Side-chain swaps in an antibody against a pentapeptide repeat protein

The starting design is an antibody Fv, a pair of heavy and light variable domains, set against the strands and loops of a pentapeptide repeat-containing protein from Alphaproteobacteria.

Starting design: VH: EVKLDETGGGLVQPGRPMKLSCVASGFEDLPNNLNWVRQSPEKGLEWVAQILGSTSNPETYYSDSVKGRFTISRDDSKSSVYLQMNNLRVEDMGIYYCTGEEDDTLYWGQGTSVTVSS VL: DVVMTQTPLSLPVSLGDQASISCRSSQSVQSKFGNTYLRWYLQKPGQSPKVLIYKASNRDSGVPDRFSGSGSGTDFTLKISRVEAEDLGVYFCSQDMRSPNTFGGGTKLEIK

Target: MGRSEIHLPADWSKSAAGPSNRYEGKTFTGRVLLDGASFERCEFKGAVLIYAGGVPPRIANCSFVQTSFEFQDAAGRTLAFLQAMAAPSSGLSAVFKASFARLFGH

The predicted pose of the binder on its target:
């Protein structure tokens, strides 16, 4: 995969109180817990970014190279539930599409 | 001691399938970025496939020469990565390596040989 | 895909010589923040490739200091200050900035 850019919503990190895990100008290559952390001008190379459903991270002006997301705990369970709703066989896909249309472009 | 160990190679006729396995040991967690790379005298080192992520829906990528015929997969509970190769061709012949990246370190297995001959 | 071009294809040397191998990429392999995702490898006969240099200029663990890498952007050089018998083999460069990861064609370092 080539270089990718991820845009987080403006309020994604709004609830991240001045966390003790503030990173600036650092390169990450491993598994990185996002919950409660702040990242400014960081680069992620071959990393796994983990969100577990806690305090949302603040992520600003970062670079992502061959990097993926993993959702654990409450975030993982929420994602699995949304995926089940979105499946055509669920009978709920129309409700899902109407309720979450903004996830995919507006 | 970190180690990647490829198995499953051998002789196969064109058009037939073969599955390669790579067992990782010495890692706390199987790396996020895992690849298969092959080597032949004609083409040298050639990237074949990549799997990125460890969720139920990881990202997978394939070189154009194998797309639609090869499938990369992983099983983190067995510390393993796989390459299912269908409809093998003579040009797929070579030594297949798995690679794993952890931090700035790239690990290579010792390779498994695939011979495609009628 | 990023094309990696190595020169020369074959480099005959005498032991004790300095050797220099070039690798050029068709696109920049340098990130927004200046990290250059280029590796150099040595492959000895019957063995898998072994990493010598990562991020263009950093020696991998256990690699002798007679190996050095330099360059940025698209042009890269591996130098061996004093070739020893154990250095003989085929040298490769690779990039992992842009998918798919791609490799140079190799440079064979061999005795004159």
């Amino acid at each position: 995969m080539g270089r990718s850019e991820i845009h987080l919503p403006a309020d994604w990190s709004k609830s991240a109180a001045g966390p003790s895990n503030r990173y600036e100008g650092k390169t990450f290559t491993g598994r990185v817990l996002l919950d409660g952390a702040s990242f400014e001008r960081c680069e992620f190379k071959g990393a796994v970014l983990i969100y577990a459903g806690g305090v949302p991270p603040r992520i600003a002006n970062c670079s992502f190279v061959q990097t993926s997301f993993e959702f654990q705990d409450a975030a993982g369970r929420t994602l699995a539930f949304l995926q089940a709703m979105a499946a055509p066989s669920s009978g709920l896909s129309a409700v899902f599409k109407a309720s979450f249309a903004r996830l995919f472009g507006h | 001691e970190v180690k990647l160990d490829e198995t499953g190679g051998g002789l196969v006729q064109p058009g037939r399938p073969m599955k390669l396995s790579c067992v990782a040991s010495g890692f706390e967690d199987l790396p996020n970025n895992l690849n298969w790379v092959r080597q032949s005298p004609e083409k040298g080192l050639e990237w074949v496939a990549q799997i990125l992520g460890s969720t139920s829906n990881p990202e997978t990528y394939y070189s154009d020469s194998v797309k639609g015929r090869f499938t990369i997969s992983r099983d983190d509970s067995k510390s393993s990565v796989y390459l299912q190769m269908n409809n093998l061709r003579v040009e797929d012949m070579g030594i297949y390596y798995c690679t794993g990246e952890e931090d700035d370190t790239l690990y290579w297995g010792q390779g498994t040989s695939v011979t495609v001959s009628s | 895909d990023v094309v990696m071009t190595q020169t020369p294809l074959s480099l005959p040397v005498s032991l004790g010589d300095q050797a220099s191998i070039s690798c050029r990429s068709s696109q920049s392999v340098q990130s927004k923040f200046g990290n250059t995702y280029l590796r150099w490898y040595l492959q000895k006969p019957g063995q898998s490739p072994k990493v010598l240099i990562y991020k263009a200029s950093n020696r991998d663990s256990g690699v002798p200091d007679r190996f050095s890498g330099s360059g940025s952007g698209t042009d890269f050089t591996l130098k061996i200050s004093r070739v020893e018998a154990e250095d003989l083999g085929v040298y490769f460069c690779s990039q992992d900035m842009r998918s798919p990861n791609t490799f140079g064609g190799g440079t064979k370092l061999e005795i004159k």

Residues are numbered sequentially along each chain, not by an antibody scheme. In CDR-L1, light Ser31, Asn35 and Tyr37 hydrogen-bond to target Glu43. Heavy Glu101 and light Asp96 form salt bridges with target Lys45, and CDR-L3 hydrogen-bonds to target Gln66. CDR-H1 and CDR-H2 extend the site to target Val48, Ser68 and Glu70.

All structures and binding outcomes here come from computed models of the complex, not from measurements. Each mutant is compared with the parent, meaning the best design so far.

1. What follows from heavy p.Asn33Val / light p.Phe33Leu? The asparagine hydrogen-bonds to target Gln66, and the phenylalanine lies against target Arg41, Cys42, Glu43, Cys62 and Ser63. Prediction: The mutant comes out ahead and becomes the parent. Heavy Val33 rests on target Gly46, light Leu33 meets target Gly25 and Glu43, and the heavy Gly53 backbone gains a hydrogen bond to target Ser68. Compact aliphatic side chains may let the loops settle better, though neither swap can be credited separately.

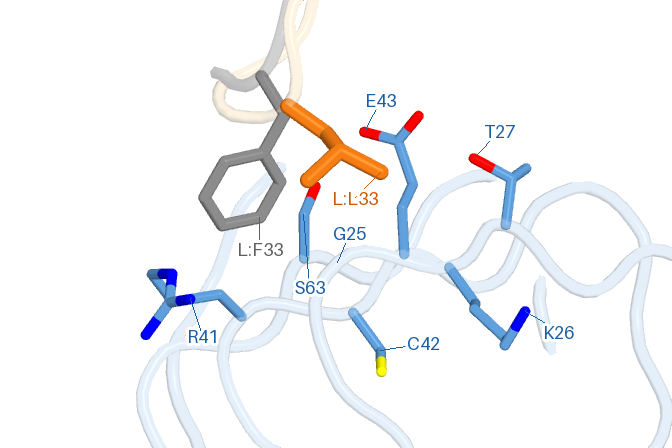
Light p.Phe33Leu, with the old side chain gray, the new one orange, and target residues including Gly25, Arg41 and Glu43 blue. Throughout, dashed lines are the polar contacts of just the one model drawn; the discussion ignores those that don't recur across predictions.

2. Light Asp60, in CDR-L2, has no steady contact with the target. What does light p.Asp60Glu do? Prediction: Predicted binding is unchanged, and the parent stays. Glutamate makes no lasting contact either, so the same charge on a longer side chain probably matters little here.

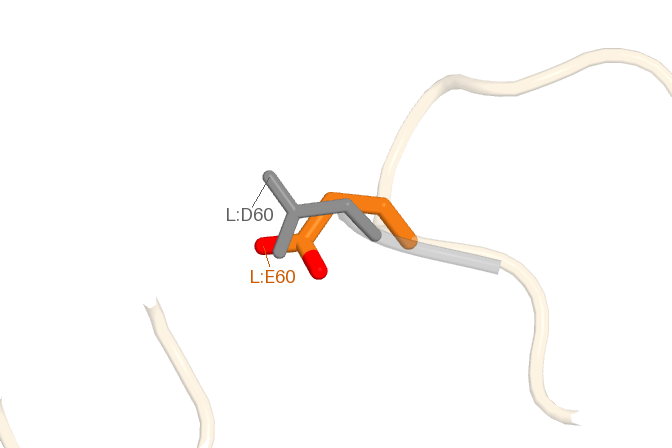
Light p.Asp60Glu, with no target residue near enough to draw.

3. How does heavy p.Ser54Thr / heavy p.Glu101Ala / light p.Tyr37Asn fare? The serine touches target Glu70, the glutamate pairs with target Lys45, and the tyrosine hydrogen-bonds to target Glu43 while lying against it and Lys45. Prediction: Predicted affinity falls sharply, and the antibody cannot be placed reliably. Removing a salt bridge and an aromatic ring from around the same lysine is a plausible cause, but the swaps are not separated.

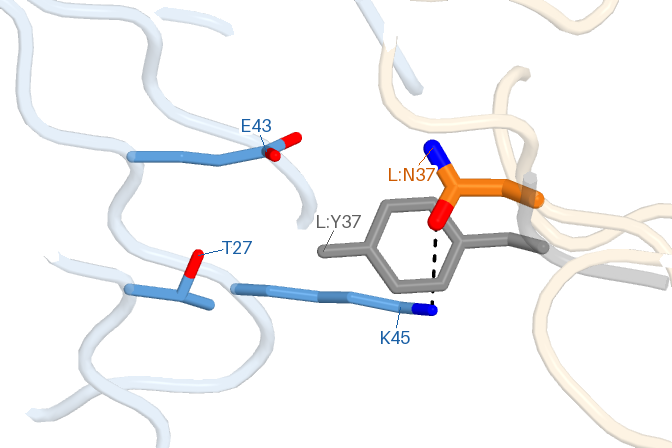
Light p.Tyr37Asn beside target Thr27, Glu43 and Lys45.

4. Light Ser31 hydrogen-bonds to target Glu43. What happens with light p.Ser31Thr? Prediction: The modelled interaction stays about level, and the swap is not adopted. Threonine keeps the bond through its hydroxyl and adds packing against Glu43, while light Met97 loses touch with target Val65. The gain and loss may cancel.

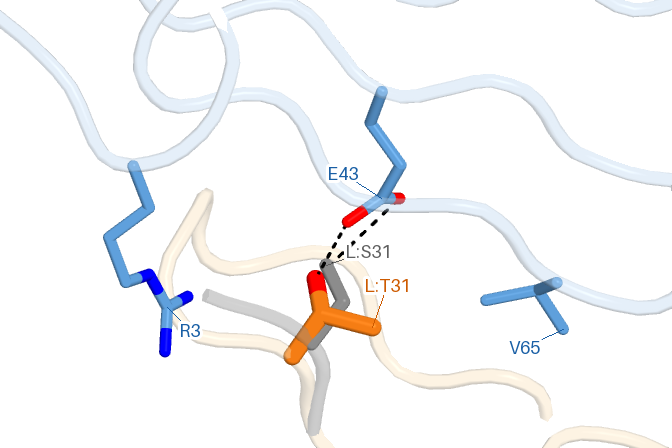
Light p.Ser31Thr with target Arg3, Glu43 and Val65.

5. What is the effect of heavy p.Asn32Leu? This CDR-H1 asparagine hydrogen-bonds to target Ser68 and the backbone of target Gly46 and Ala47, and touches target Val48. Prediction: The swap is expected to reduce affinity. Leucine lies against target Gly30, Arg31 and Val48; heavy Gly53 loses its bond to target Ser68, and light Leu33 its contact with target Gly25. Nonpolar packing seems a poor substitute for an amide that can pair with the target's backbone.

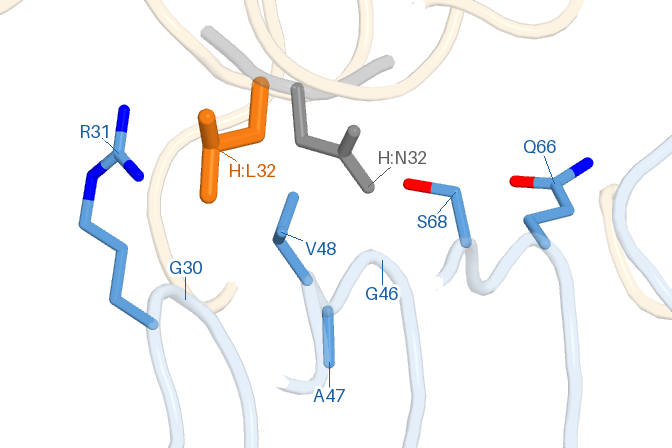
Heavy p.Asn32Leu among target Gly30, Arg31, Gly46, Ala47, Val48 and Ser68.

6. In CDR-H2, heavy Gln50 grazes target Gln66, the heavy Gly53 backbone bonds to target Ser68, and heavy Ser54 touches target Glu70. What comes of heavy p.Gln50Lys / heavy p.Gly53Tyr / heavy p.Ser54Lys? Prediction: The mutant comes out far behind, with no dependable binding arrangement. A large ring in place of glycine could distort the loop, and the added positive charges may be hard to accommodate.

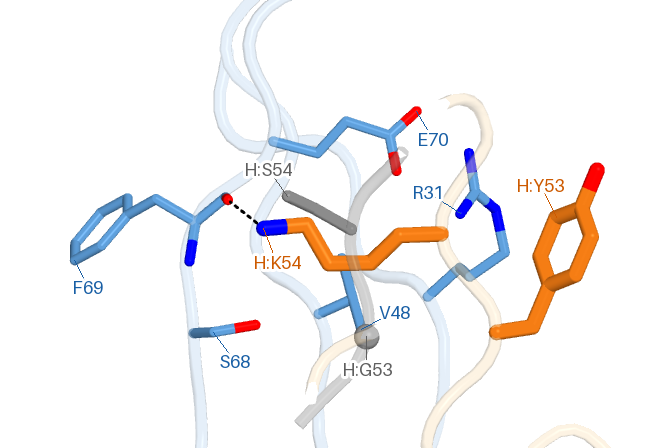
Heavy p.Gly53Tyr / heavy p.Ser54Lys near target Val48, Ser68, Phe69 and Glu70.

7. Where does light p.Leu33Thr / light p.Tyr37Phe lead? The leucine contacts target Gly25 and Glu43; the tyrosine bonds to that glutamate and rests against it and target Lys45. Prediction: The modelled interaction gets much weaker, and its geometry is uncertain. Phenylalanine lacks the hydroxyl that bonds to Glu43, and threonine offers less nonpolar surface than leucine. Either loss could contribute.

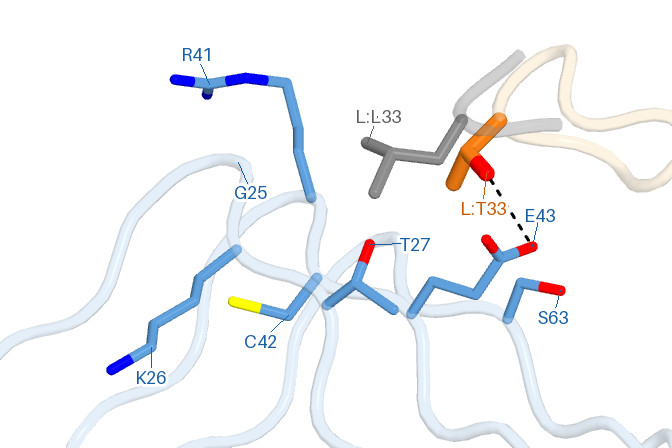
Light p.Leu33Thr facing target Gly25, Lys26, Cys42 and Glu43.

8. Heavy Thr55 has no steady target contact, while heavy Glu101 in CDR-H3 forms a salt bridge with target Lys45. How does heavy p.Thr55Pro / heavy p.Glu101Arg compare? Prediction: Predicted binding is reduced. Proline makes no steady contact. Arginine touches Lys45 and bonds to its backbone, but brings two positive charges together. That repulsion may outweigh the new contacts of heavy Leu52 with target Thr67, light Lys32 with target Ser63, and light Leu33 with target Arg41, although proline could share the blame.

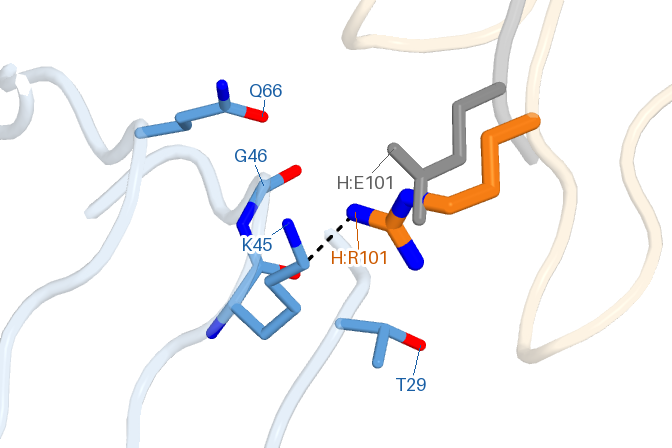
Heavy p.Glu101Arg with target Thr29, Lys45, Gly46 and Gln66.

9. What about light p.Ser31Ala / light p.Tyr37Arg / light p.Asn101Ser? The serine and tyrosine hydrogen-bond to target Glu43, the tyrosine also touches target Lys45, and the asparagine bonds to target Gln66. Prediction: Predicted affinity falls steeply, leaving no trustworthy pose. Several polar partners change at once, and arginine, though complementary to Glu43, might be repelled by Lys45.

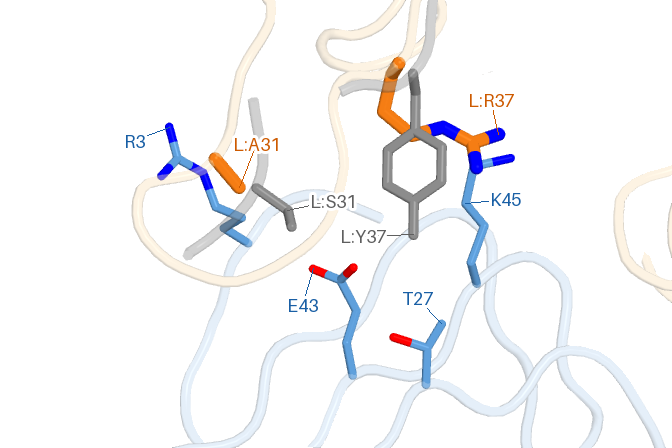
Light p.Ser31Ala / light p.Tyr37Arg, overlaid on the parent's pose, with target Arg3, Thr27, Glu43 and Lys45.

10. What does light p.Ser31Ala do alone, given the serine's hydrogen bond to target Glu43? Prediction: The modelled interaction gets weaker. Alanine only brushes Glu43, and the bond from heavy Gly53 to target Ser68 also disappears. Since threonine is tolerated here, the hydroxyl appears to be the useful feature.

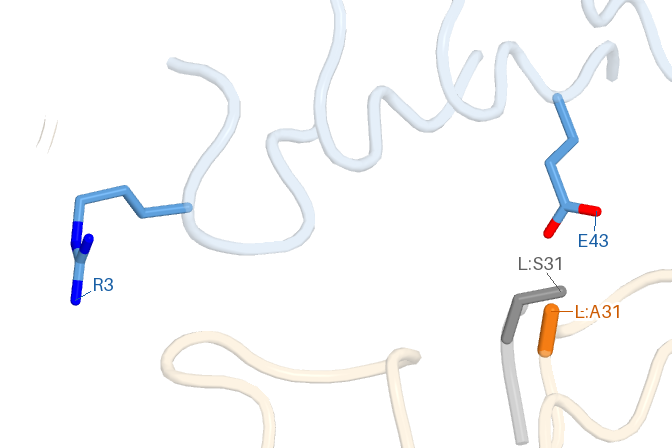
Light p.Ser31Ala next to target Arg3 and Glu43.

11. Heavy Asp103 hydrogen-bonds to target Thr29, light Ser31 bonds to target Glu43, and light Asp96 pairs with target Lys45. What results from heavy p.Asp103Thr / light p.Ser31Tyr / light p.Asp96Thr? Prediction: The combination is expected to reduce affinity greatly, and no convincing complex emerges. Likely liabilities are the loss of a counter-charge for Lys45 and a bulky ring where a small side chain meets Glu43.

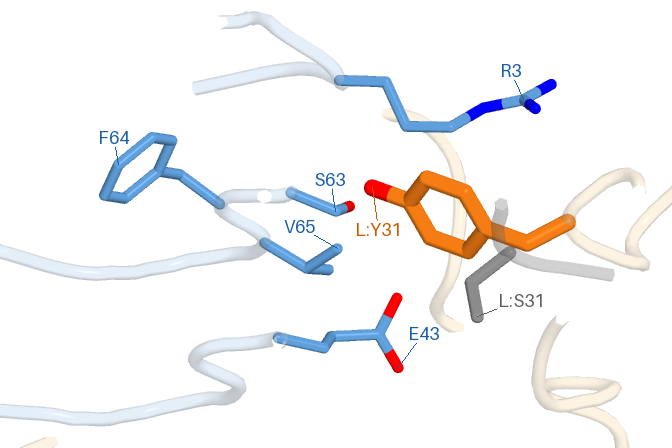
Light p.Ser31Tyr, overlaid on the parent's pose, near target Glu43, Ser63, Phe64 and Val65.

12. How does heavy p.Asp29Asn / light p.Ser31Thr perform? The aspartate just reaches target Arg31, and the serine bonds to target Glu43. Prediction: Predicted affinity holds about steady, so the parent is retained. Asparagine still only skims Arg31, suggesting that the charge contributes little. Threonine again bonds to Glu43 and sits against it.

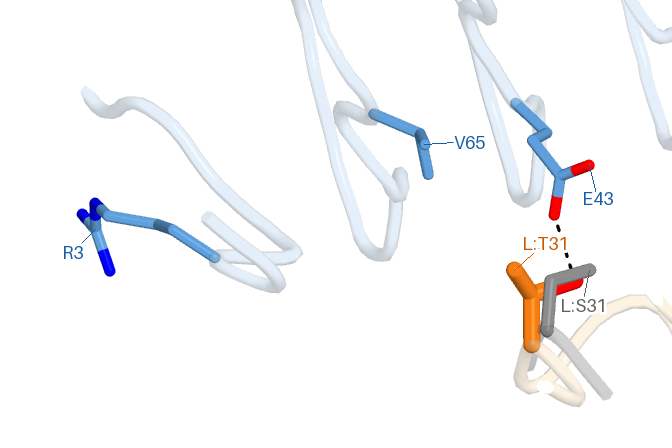
Light p.Ser31Thr alongside target Arg3, Glu43 and Val65.

13. Heavy Asn57, in CDR-H2, has no steady contact with the target. What does heavy p.Asn57Leu do? Prediction: Predicted affinity rises, and this mutant becomes the parent. Leucine reaches target Phe71 on a strand and target Leu79 on a helix. Covering these hydrophobic side chains with another probably extends the interface at little cost.

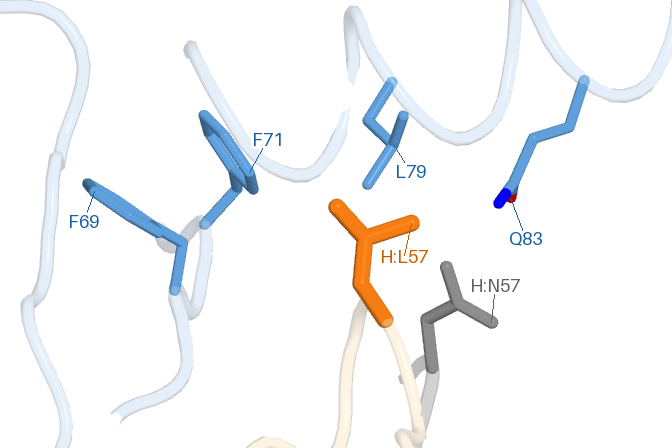
Heavy p.Asn57Leu with target Phe69, Phe71, Leu79 and Gln83.

14. What follows from heavy p.Asn32Trp / light p.Ser31Asn? In this parent, heavy Asn32 bonds to the target Gly46 backbone and touches target Val48, while light Ser31 bonds to target Glu43. Prediction: The mutant lands far behind, without a reliable placement. Tryptophan may be too large for the site, and asparagine may not reproduce serine's bonding geometry; their shares are unknown.

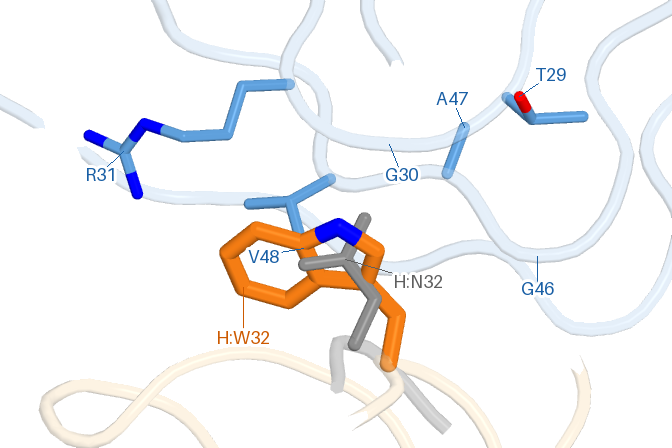
Heavy p.Asn32Trp among target Gly30, Arg31, Gly46, Ala47 and Val48.

15. Heavy Val33 touches target Gly46, heavy Leu57 covers target Phe71 and Leu79, and light Leu33 now meets target Gly25, Lys26, Cys42 and Glu43. What happens with heavy p.Val33Asn / heavy p.Leu57Thr / light p.Leu33Phe? Prediction: Predicted binding is reduced, and the antibody shifts on the target. Heavy Asn33 hardly reaches Gly46, and heavy Thr57 has no steady contact. Light Phe33 lies on target Arg41, Cys42, Cys62 and Ser63, the last also touched by light Lys32. The result fits a preference for the aliphatic residues, without showing which matters most.

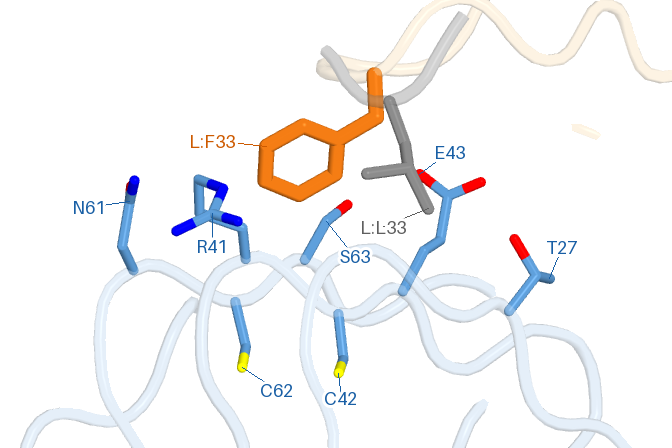
Light p.Leu33Phe beside target Arg41, Cys42, Glu43, Cys62 and Ser63.

16. How does light p.Ser31Thr / light p.Asp60Glu / light p.Pro100Leu fare? The serine bonds to target Glu43; neither the aspartate nor the CDR-L3 proline has a steady target contact. Prediction: Predicted binding is improved, and all three swaps pass into the new parent. Threonine keeps the bond and packs against Glu43, while the other two still lack steady contacts. Elsewhere, the light Asp96 backbone gains a bond to target Gln66, light Arg98 reaches target Met1, and heavy Ser54 settles against target Ser68. Replacing proline may let CDR-L3 adjust, but that swap is never tested alone, and the other two were neutral in an earlier parent, so the credit stays with the combination.

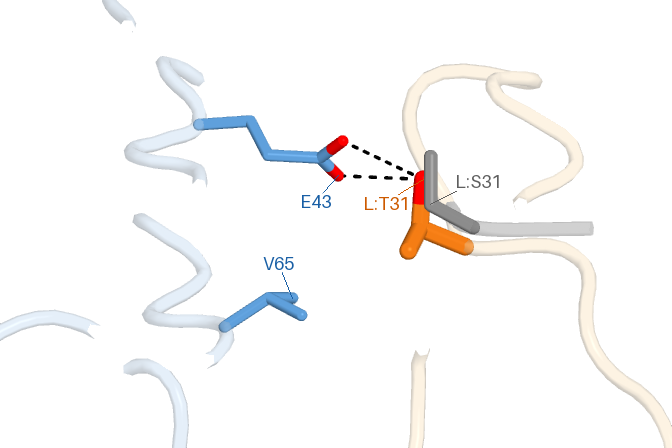
Light p.Ser31Thr with target Glu43 and Val65.

17. Heavy Ser56 rests against target Glu70 and hydrogen-bonds to the target Phe71 backbone. What is the effect of heavy p.Ser56Gly? Prediction: Predicted affinity falls. Glycine holds no steady contact, and target Ser68 loses its packing with heavy Leu52 and Ser54 and its bond to the latter's backbone. The serine probably anchors CDR-H2 along the strand, whereas flexible glycine lets it loosen.

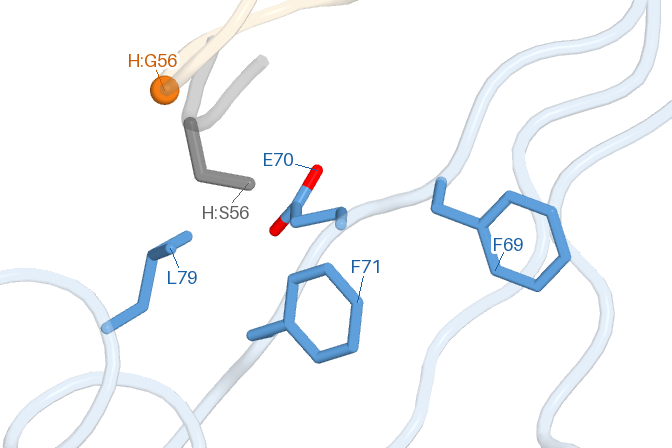
Heavy p.Ser56Gly near target Phe69, Glu70, Phe71 and Leu79.

18. What comes of heavy p.Thr105Val, at a CDR-H3 position with no steady target contact? Prediction: Predicted binding is essentially unchanged, and the parent stays. Valine has a similar shape and also stays clear of the target, which likely explains the indifference.

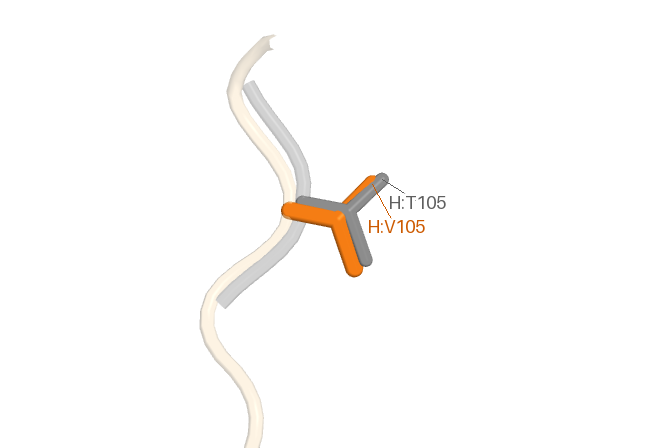
Heavy p.Thr105Val, with no target residue close enough to show.

The best design overall is mutant 16, which carries heavy p.Asn33Val / heavy p.Asn57Leu / light p.Ser31Thr / light p.Phe33Leu / light p.Asp60Glu / light p.Pro100Leu. It comes out far ahead of the starting design in the prediction, although confidence in its modelled interface is only moderate.

Final design: VH: EVKLDETGGGLVQPGRPMKLSCVASGFEDLPNVLNWVRQSPEKGLEWVAQILGSTSLPETYYSDSVKGRFTISRDDSKSSVYLQMNNLRVEDMGIYYCTGEEDDTLYWGQGTSVTVSS VL: DVVMTQTPLSLPVSLGDQASISCRSSQSVQTKLGNTYLRWYLQKPGQSPKVLIYKASNRESGVPDRFSGSGSGTDFTLKISRVEAEDLGVYFCSQDMRSLNTFGGGTKLEIK

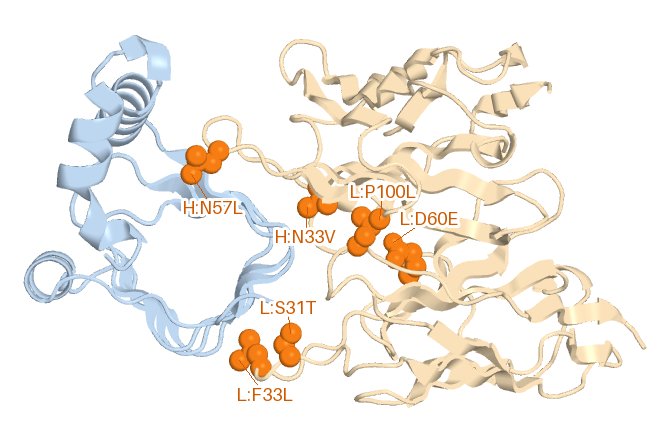
The whole final complex, with the target pale blue, the antibody pale orange, and side chains that differ from the start as orange spheres.

For this target, the predictions favor a polar core built around its Glu43 and Lys45. The glutamate is best served by a small hydroxyl side chain, serine or threonine, at light 31, together with light Asn35 and Tyr37. The lysine pairs with the acids heavy Glu101 and light Asp96. Hydrogen bonds from light Asn101 to target Gln66 and from heavy Asp103 to target Thr29 complete the network. Apart from light 31, the case for these positions rests on modelled contacts and combined swaps.

Along the target's backbone, the predictions favor small hydrogen-bonding residues, heavy Asn32 and Ser56. They favor aliphatic ones at heavy 57, where leucine covers target Phe71 and Leu79, and, as a pair, heavy Val33 and light Leu33. The clearest things to avoid are swaps that strip the polar group from light 31, heavy 32 or heavy 56. The combined mutants also argue against replacing light Tyr37, putting positive charge near target Lys45, or crowding large rings into light 31, heavy 32 or heavy 53.